Engineering an antibody Fv against a Bradyrhizobium sensor histidine kinase

The starting design is an antibody Fv that sits across a sensor histidine kinase from Bradyrhizobium, with its light chain (LC) on a face of beta strands and its heavy chain (HC) against a neighboring loop.

The target, possibly one domain of the kinase: MRPIAIRVSCDEIAVKSSQAASVGLIVNELVTNAFKYAFPEGRPGVVEVEVRKRNEKVVITVRDDGIGCPTEAKSGLGTRLINLMVAQMQGGMTRAPMAQGCEVKVVVVIES

The starting design: VH: QVQLQQSDAELVKPGASVKISCKASGYTFTKYLMHWAKQKPEQGLEWIGYIGPGNGDTKYNEKFKGKATLTADKSSSTAYMQLNSLTSEDSAVYFCKRNGLVHWGQGTTLTVSS VL: DIQMTQSPASLSVSVGETVTITCRASENIGYFLAWYQQKQGKSPQLLVYAADILEDGVPSRFSGSGSGTQYSLKINSLQSEDFGSYYCQHDYGSPWTFGGGTRLEIK

In silico complex, binder last:
């Protein structure tokens, strides 16, 4: 088994408990997806997580240095769950290729 | 501190080729795609393509295939764009840009004159 | 490819006025919209990302808004240093595309 390091940079976020749970689930599913798809065959690497609160929005960024972004055909149940939660929070999600690995960004709207 | 330092302005004749450099510092060069964009005077920005500096993978805007060739040298942390068969339509400012929203090179002015 | 339609192409305004620049995407871009300011002879500088989040160091007289396919940049009480060109860009997917730009000139 080879190590996968996780690095987290997170703003202090004051939100209702139900929204905090949803943000936490989104982050957890994004990180889980990086572990599933970025590091096959015990490949080691790094996952970076940034969570920023600005105004009425939370911007979540998850990057890995793995093998690149999965295709839509390889998207699993976790990706569909993320899309549903993001849609319920009136947000958006995008994936971008990196020089190595993948970056997923999620923007969601929160109530103050 | 991320910096992208581009080579000096070029004045060239039609039909020639030019190679514009973009030296990166302040970050791990191979971790981020390097994009290139063209801006003609008094016009908007056009995306040319990107290169993955670690593996050399490229993607081009179809408009620039055959015109632009993107390369990178990991040892010097420098990305390059070669422009071939220059015409007056290639006169523009060319920017390198690290993947993301923030970091641009200062631009390289290319003037193609007869 | 996602097309970005930016308007107006130019504005002639006085210091102290309020300006609104708009950007329409050809499809829903989910708040993944950035605004840049570009001074003549310089590279673009990020003002706003995620539709309405100000980049650090950007004066609060700048504000972004919008969702879906319609986005705006507002500049309250223009200062002399605000004159220049402005561009929107989506970062929803690949390839990036830019609005055609807005030239903001002193009346």
């Amino acid at each position: 088994m080879r190590p996968i390091a996780i690095r987290v940079s997170c703003d202090e976020i004051a939100v209702k408990s139900s929204q905090a749970a949803s943000v936490g689930l989104i982050v957890n599913e994004l990180v889980t997806n990086a572990f599933k798809y970025a590091f096959p065959e015990g490949r080691p690497g790094v996952v970076e997580v940034e969570v920023r609160k600005r105004n009425e929005k939370v911007v979540i960024t998850v990057r890995d240095d793995g093998i690149g972004c999965p295709t839509e055909a390889k998207s699993g149940l976790g990706t569909r769950l993320i899309n549903l939660m993001v849609a319920q929070m009136q947000g958006g999600m995008t994936r971008a290729p990196m020089a190595q690995g993948c970056e997923v960004k999620v923007v969601v709207v929160i109530e103050s | 501190q991320v910096q992208l330092q581009q080579s000096d302005a070029e004045l060239v004749k039609p039909g020639a080729s030019v190679k514009i450099s973009c030296k990166a510092s302040g970050y791990t060069f191979t971790k981020y795609l390097m994009h290139w964009a063209k801006q003609k005077p008094e016009q908007g920005l056009e995306w040319i393509g990107y290169i993955g500096p670690g593996n050399g993978d490229t993607k081009y805007n179809e408009k620039f295939k055959g015109k632009a060739t993107l390369t990178a040298d990991k040892s010097s942390s420098t990305a390059y764009m070669q422009l071939n068969s220059l015409t007056s339509e290639d006169s523009a400012v060319y920017f390198c840009k690290r993947n993301g929203l923030v970091h641009w090179g200062q631009g390289t002015t290319l003037t193609v004159s007869s | 490819d996602i097309q970005m339609t930016q308007s107006p192409a130019s504005l002639s305004v006085s210091v102290g006025e309020t300006v609104t620049i708009t950007c329409r995407a050809s499809e829903n871009i989910g708040y993944f919209l950035a605004w840049y300011q570009q001074k003549q002879g310089k590279s673009p500088q990020l003002l706003v990302y995620a539709a309405d989040i100000l980049e650090d160091g950007v004066p609060s007289r700048f504000s972004g808004s919008g969702s879906g396919t319609q986005y705006s940049l507002k500049i309250n009480s223009l200062q002399s240093e605000d004159f220049g060109s402005y561009y929107c860009q989506h970062d929803y997917g690949s390839p990036w595309t830019f609005g055609g730009g807005t030239r903001l000139e002193i009346k």

Numbering is sequential along each chain. LC Tyr31 lies against target Lys57, Gly91, Val107 and Val109 and hydrogen bonds to the backbone of target Gln90, while LC Phe32 covers target Gly92, Met93, Thr94, Lys105 and Val107. HC Leu33 rests on the target loop of Pro97, Met98 and Ala99. Salt bridges join LC Asp52 to target Lys57 and HC Lys31 to target Glu48.

Structures and effects on binding are computed rather than measured, each outcome reflecting how a predictive model judges the interface. Every mutant is made from, and compared with, the best design so far, called the template.

HC Leu33Pro + HC Gly52Ala + LC Tyr31Ala is a far poorer predicted binder. No reliable pose emerges, so any explanation is an inference. Alanine removes the LC ring that covers target Val107 and Val109, and proline may distort the HC backbone beside target Pro97. HC Gly52 has no lasting contact to lose.

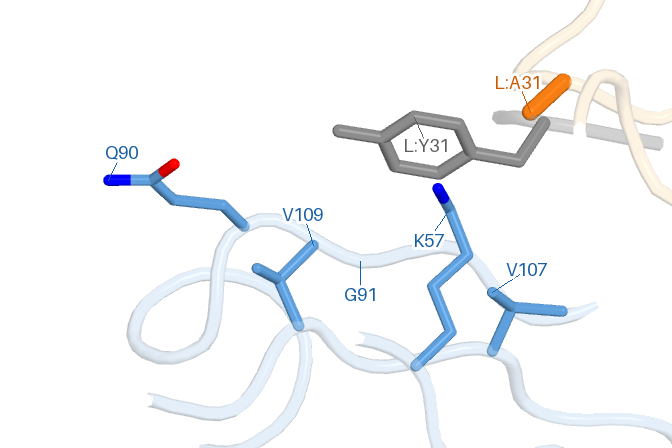
LC Tyr31Ala is laid onto the template's pose, with the old side chain gray, the new one orange, and target Lys57, Gln90, Val107 and Val109 blue. Throughout, dashed lines are the polar contacts of just the one model drawn; the text goes by what most predictions agree on, which may be fewer bonds.

HC Lys31His + LC Phe32Trp + LC Asp52Glu is predicted to diminish binding sharply. The complex cannot be modelled with confidence. The changes alter both salt-bridging residues, and tryptophan may be too bulky for the site between target Thr94 and Val107, but these effects cannot be separated.

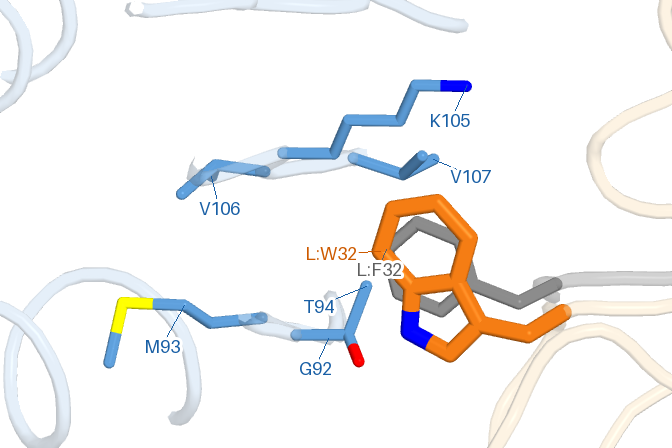
LC Phe32Trp is overlaid on the template's pose beside target Met93, Thr94, Lys105 and Val107.

With LC Gly30Leu + LC Tyr49Ala + LC Tyr92Phe, computed binding goes far down. The mutant has no dependable placement. In the template, LC Gly30 grazes target Gly92 and Val107, LC Tyr49 grazes target Arg54, and LC Tyr92 bonds to target Thr94 through its own backbone. Such modest contacts do not explain the drop.

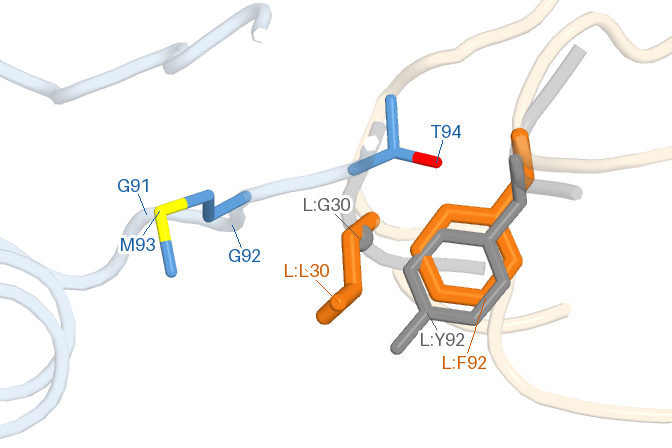
LC Tyr92Phe and LC Gly30Leu appear with target Gly91, Gly92, Met93 and Thr94.

For HC Leu33Tyr + LC Asp52Gln + LC Asp91Leu, predicted affinity decreases greatly, and the pose is uncertain. Tyrosine may crowd the target loop at Pro97, and neutral glutamine cannot keep the salt bridge to target Lys57. The third change removes another negative charge, near target Lys105.

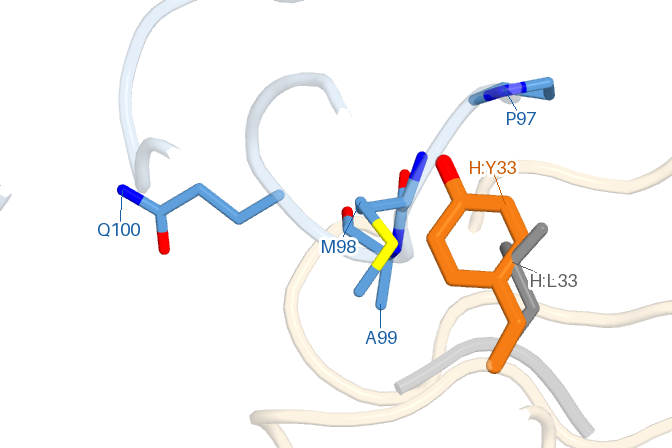
HC Leu33Tyr is superimposed on the template's pose against target Pro97, Met98, Ala99 and Gln100.

LC Tyr31Phe is a much poorer predicted binder, with no trustworthy pose. Phenylalanine keeps the ring but lacks the hydroxyl that bonds to the backbone of target Gln90. That bond may help seat this particular template, although the contacts alone do not account for so large an effect.

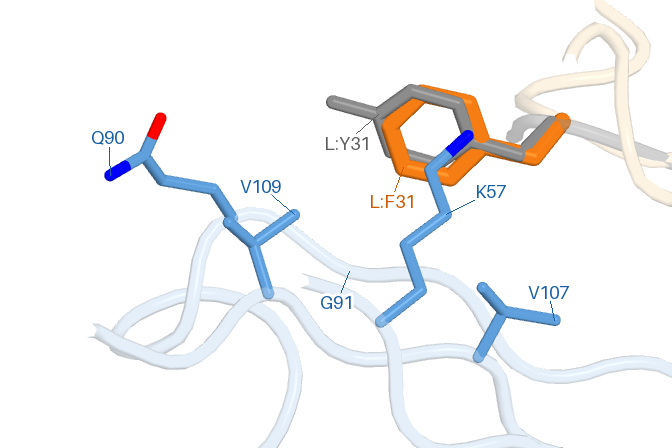
LC Tyr31Phe is shown among target Lys57, Gln90, Val107 and Val109.

HC Thr30Leu is predicted to boost binding and becomes the template. Both threonine and the larger, nonpolar leucine only brush target Ala99, so the contacts leave the gain unexplained. An indirect effect on the first HC binding loop is possible.

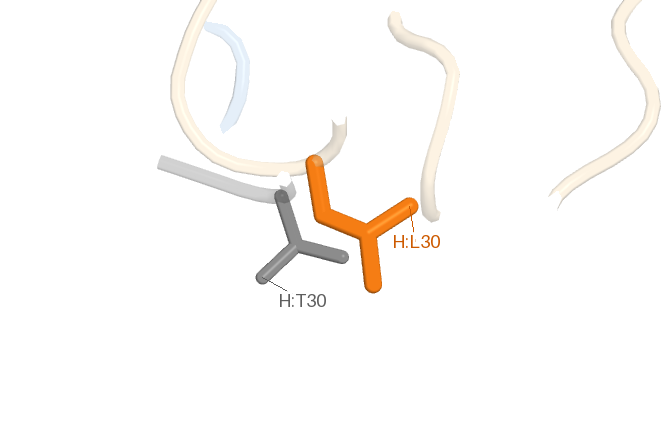
HC Thr30Leu is shown with no target residue close enough to draw.

For HC Asn55Met + LC Tyr31Ser + LC Asp91Tyr, computed binding goes down steeply, and no convincing complex forms. Serine is small and polar, probably a poor substitute for a ring over target Val107 and Val109. The other changes add bulk near target Ala99 and Thr94 and may also contribute.

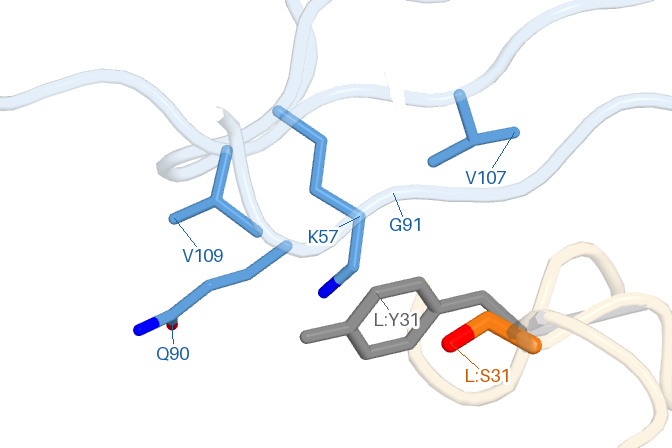
LC Tyr31Ser is placed on the template's pose near target Lys57, Gln90, Val107 and Val109.

LC Tyr92Lys is predicted to diminish binding. Lysine keeps the backbone bond to target Thr94 and adds a bond to the backbone of target Met93, while the HC gains contacts with target Met98 and Ala99. However, LC Tyr31 loses its hold on target Gln90 and Gly91, suggesting a shift that costs more than the new contacts return.

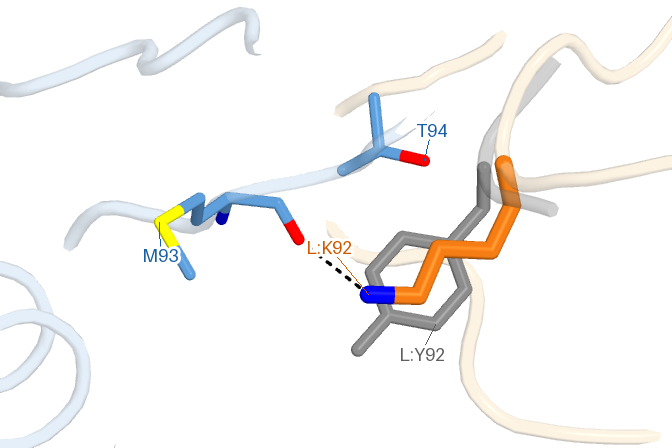
LC Tyr92Lys is drawn beside target Met93 and Thr94.

With LC Tyr92Asn, predicted affinity decreases. The hydrogen bond to target Thr94 now comes from the asparagine side chain instead of the LC backbone. A mobile side chain may be a less secure anchor, or the tyrosine may help support its own loop.

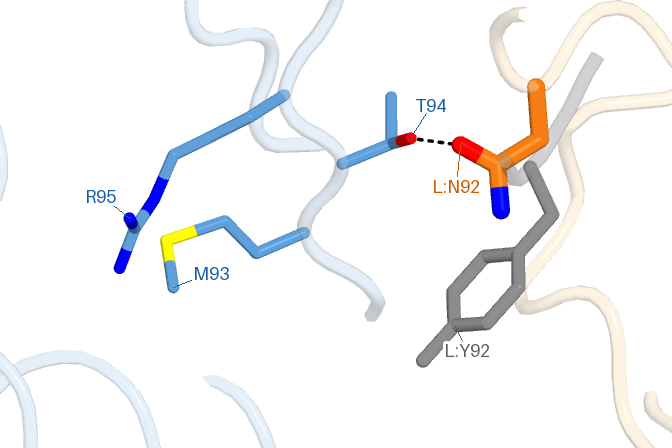
LC Tyr92Asn appears next to target Met93, Thr94 and Arg95.

LC Tyr31Arg is a far poorer predicted binder and cannot be placed reliably. In the template's pose, arginine would bring a positive charge next to target Lys57 and over the nonpolar Val107 and Val109. Repulsion and the loss of the ring are both plausible causes.

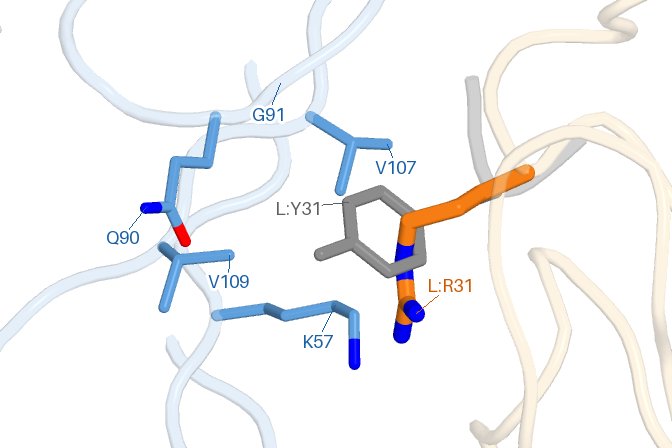
LC Tyr31Arg is set onto the template's pose among target Lys57, Gln90, Val107 and Val109.

HC Leu33Val + LC Gly30Asn + LC Tyr31Phe is a better predicted binder, and all three changes enter the template. Valine keeps the contacts with target Pro97 through Ala99, and asparagine settles against target Gly91 and Gly92. Phenylalanine gives up target Gln90 and Gly91 but still covers Lys57, Val107 and Val109. Elsewhere, the HC Lys31 backbone pairs with that of target Ala99 and Gln100, and HC Tyr32 meets target Met98. Since LC Tyr31Phe alone is strongly unfavorable in the starting design, its effect appears to depend on the residues that accompany it.

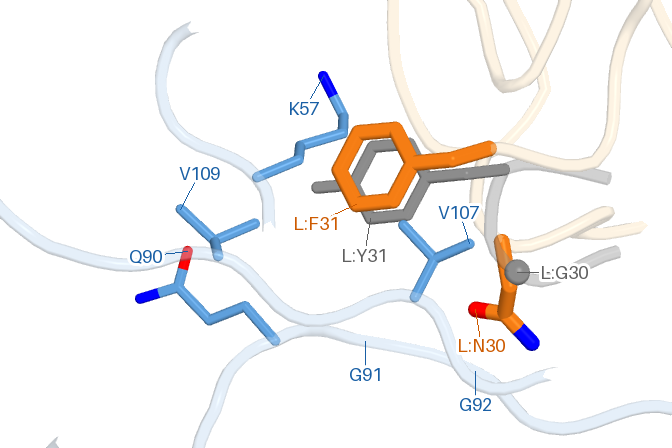
LC Tyr31Phe and LC Gly30Asn are shown with target Lys57, Gly91, Gly92, Val107 and Val109.

With HC Leu30Phe + LC Phe31Ala + LC Tyr92Phe, computed binding goes down. HC Phe30 reaches target Gln100, but LC Ala31 leaves target Val107 and Val109 and only skims Lys57. LC Phe92 loses the backbone bond to target Thr94, and LC Asp52 loses its bond to target Asn55. These losses across the strand face probably outweigh the gains.

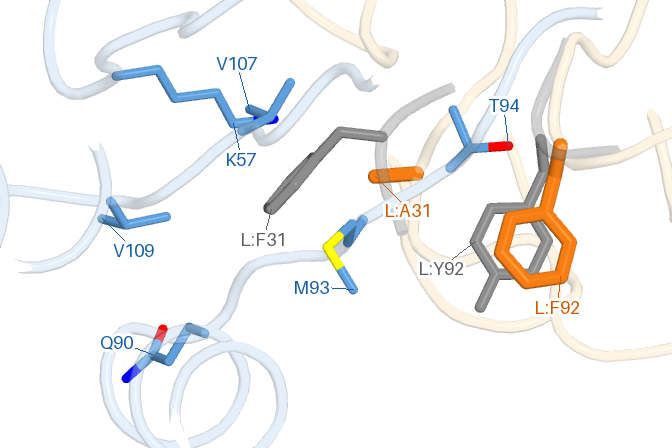
LC Phe31Ala and LC Tyr92Phe appear with target Lys57, Met93, Thr94, Val107 and Val109.

HC Asn55Asp + LC Asp52Ser is predicted to diminish binding severely, leaving no credible pose. In this template, HC Asn55 bonds to the backbone of target Met98 and Ala99, and aspartate lacks its hydrogen bond donor. Serine cannot form the salt bridge to target Lys57. Either change, or both, could be responsible.

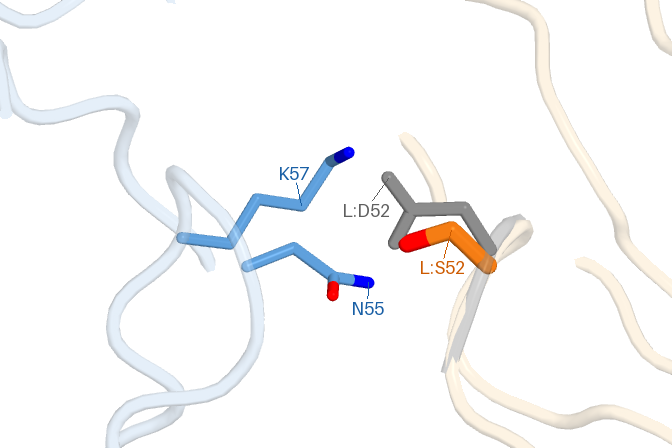
LC Asp52Ser is overlaid on the template's pose beside target Asn55 and Lys57.

HC Leu30Met + HC Lys31Tyr leaves predicted affinity essentially unchanged, and the template stays. Methionine, like leucine, only grazes target Ala99 and Gln100. Tyrosine trades contacts with target Arg63 and Met98 for Asp65 but keeps the backbone pairing with Ala99 and Gln100. HC position 31 therefore seems to act mainly through its backbone here.

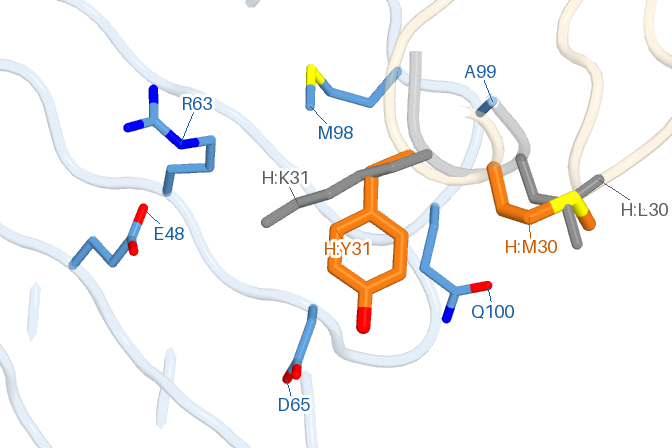
HC Lys31Tyr and HC Leu30Met are drawn near target Arg63, Asp65, Met98, Ala99 and Gln100.

LC Asp52Glu + LC Tyr92Ile is a poorer predicted binder. Glutamate keeps the salt bridge to target Lys57, but the backbone bond to target Asn55 disappears, perhaps because the longer side chain displaces its loop. Isoleucine keeps the backbone bond to target Thr94 without resting against it. HC Asn55 also loses part of its grip on the target loop, and new LC contacts with target Val59 and Pro97 apparently do not compensate.

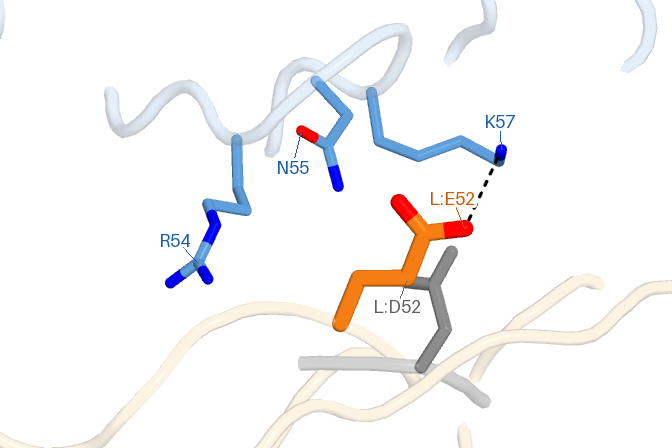
LC Asp52Glu is shown beside target Arg54, Asn55 and Lys57.

With HC Gly54Ser + LC Ala50Ile, predicted affinity increases, and both changes join the template. Each replaces a small residue that scarcely reaches the target. Serine adds a hydrogen bond to the backbone of target Ala99, and isoleucine fits against target Lys57, Val59 and Val107, where a branched nonpolar side chain suits the two valines. HC Asn55 gives up its bond to target Met98 and its packing against Ala99. Both new contacts plausibly help, but their shares are unknown.

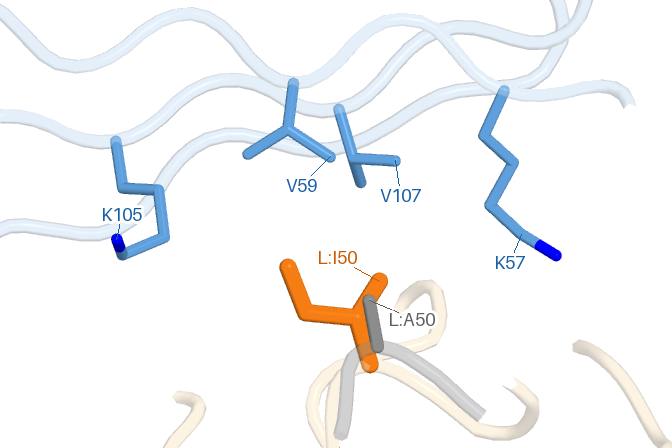
LC Ala50Ile appears among target Lys57, Val59, Lys105 and Val107.

For HC Ser54Arg + LC Phe31Tyr, computed binding holds about level, and neither change is kept. Arginine exchanges the serine's hydrogen bond for packing against target Ala99 and Gln100, at the possible cost of repulsion from target Arg43. Tyrosine covers the same residues as phenylalanine and does not regain the bond to target Gln90, suggesting that its hydroxyl adds little in this setting.

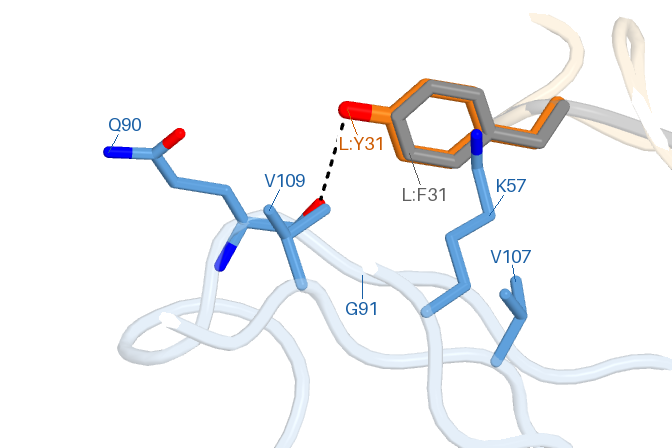
LC Phe31Tyr is drawn with target Lys57, Gln90, Val107 and Val109.

HC Gly52Phe + LC Asn30Leu + LC Phe31Leu is predicted to diminish binding. HC Phe52 lies against target Met98 and Ala99, but HC Tyr32 loses its own contact with Met98. LC Leu30 still meets target Gly92, while LC Leu31 keeps target Lys57 and Val107 but falls short of Val109. Incomplete cover of the valine patch is one likely contributor.

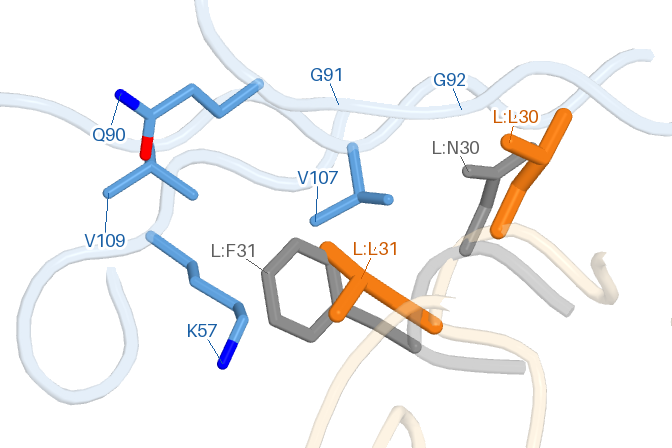
LC Phe31Leu and LC Asn30Leu are shown with target Lys57, Gly92, Val107 and Val109.

The best design overall carries HC Thr30Leu + HC Leu33Val + HC Gly54Ser + LC Gly30Asn + LC Tyr31Phe + LC Ala50Ile. It is a far better predicted binder than the starting design, and its interface is modelled with confidence.

The final design: VH: QVQLQQSDAELVKPGASVKISCKASGYTFLKYVMHWAKQKPEQGLEWIGYIGPSNGDTKYNEKFKGKATLTADKSSSTAYMQLNSLTSEDSAVYFCKRNGLVHWGQGTTLTVSS VL: DIQMTQSPASLSVSVGETVTITCRASENINFFLAWYQQKQGKSPQLLVYIADILEDGVPSRFSGSGSGTQYSLKINSLQSEDFGSYYCQHDYGSPWTFGGGTRLEIK

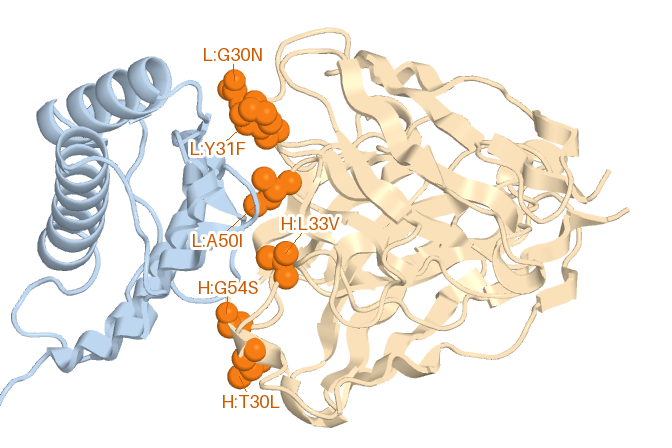
The whole final complex shows the target in pale blue, the binder in pale orange, and the side chains that differ from the start as orange spheres.

On this target's strand face, the predictions favor broad nonpolar cover: an aromatic ring at LC position 31 over target Lys57, Val107 and Val109, LC Phe32 beside it, and LC Ile50 reaching target Val59. Around that core, they favor LC Asp52 paired with target Lys57 and Asn55, LC Asn30 against target Gly92, and LC Tyr92 with its backbone bonded to target Thr94.

On the target loop from Pro97 to Gln100, they favor a compact nonpolar residue such as HC Val33, with HC Tyr32 and Tyr50 alongside. Short polar side chains at HC Ser54, Asn55 and Asn99 bond to the target backbone, as does the backbone of HC Lys31.

The predictions argue against small or positively charged residues at LC position 31 and against replacing LC Tyr92. They also disfavor replacing LC Asp52, enlarging LC Phe32, and placing proline or tyrosine at HC position 33, although these changes, like the small residues at LC position 31, appear only in combination with others.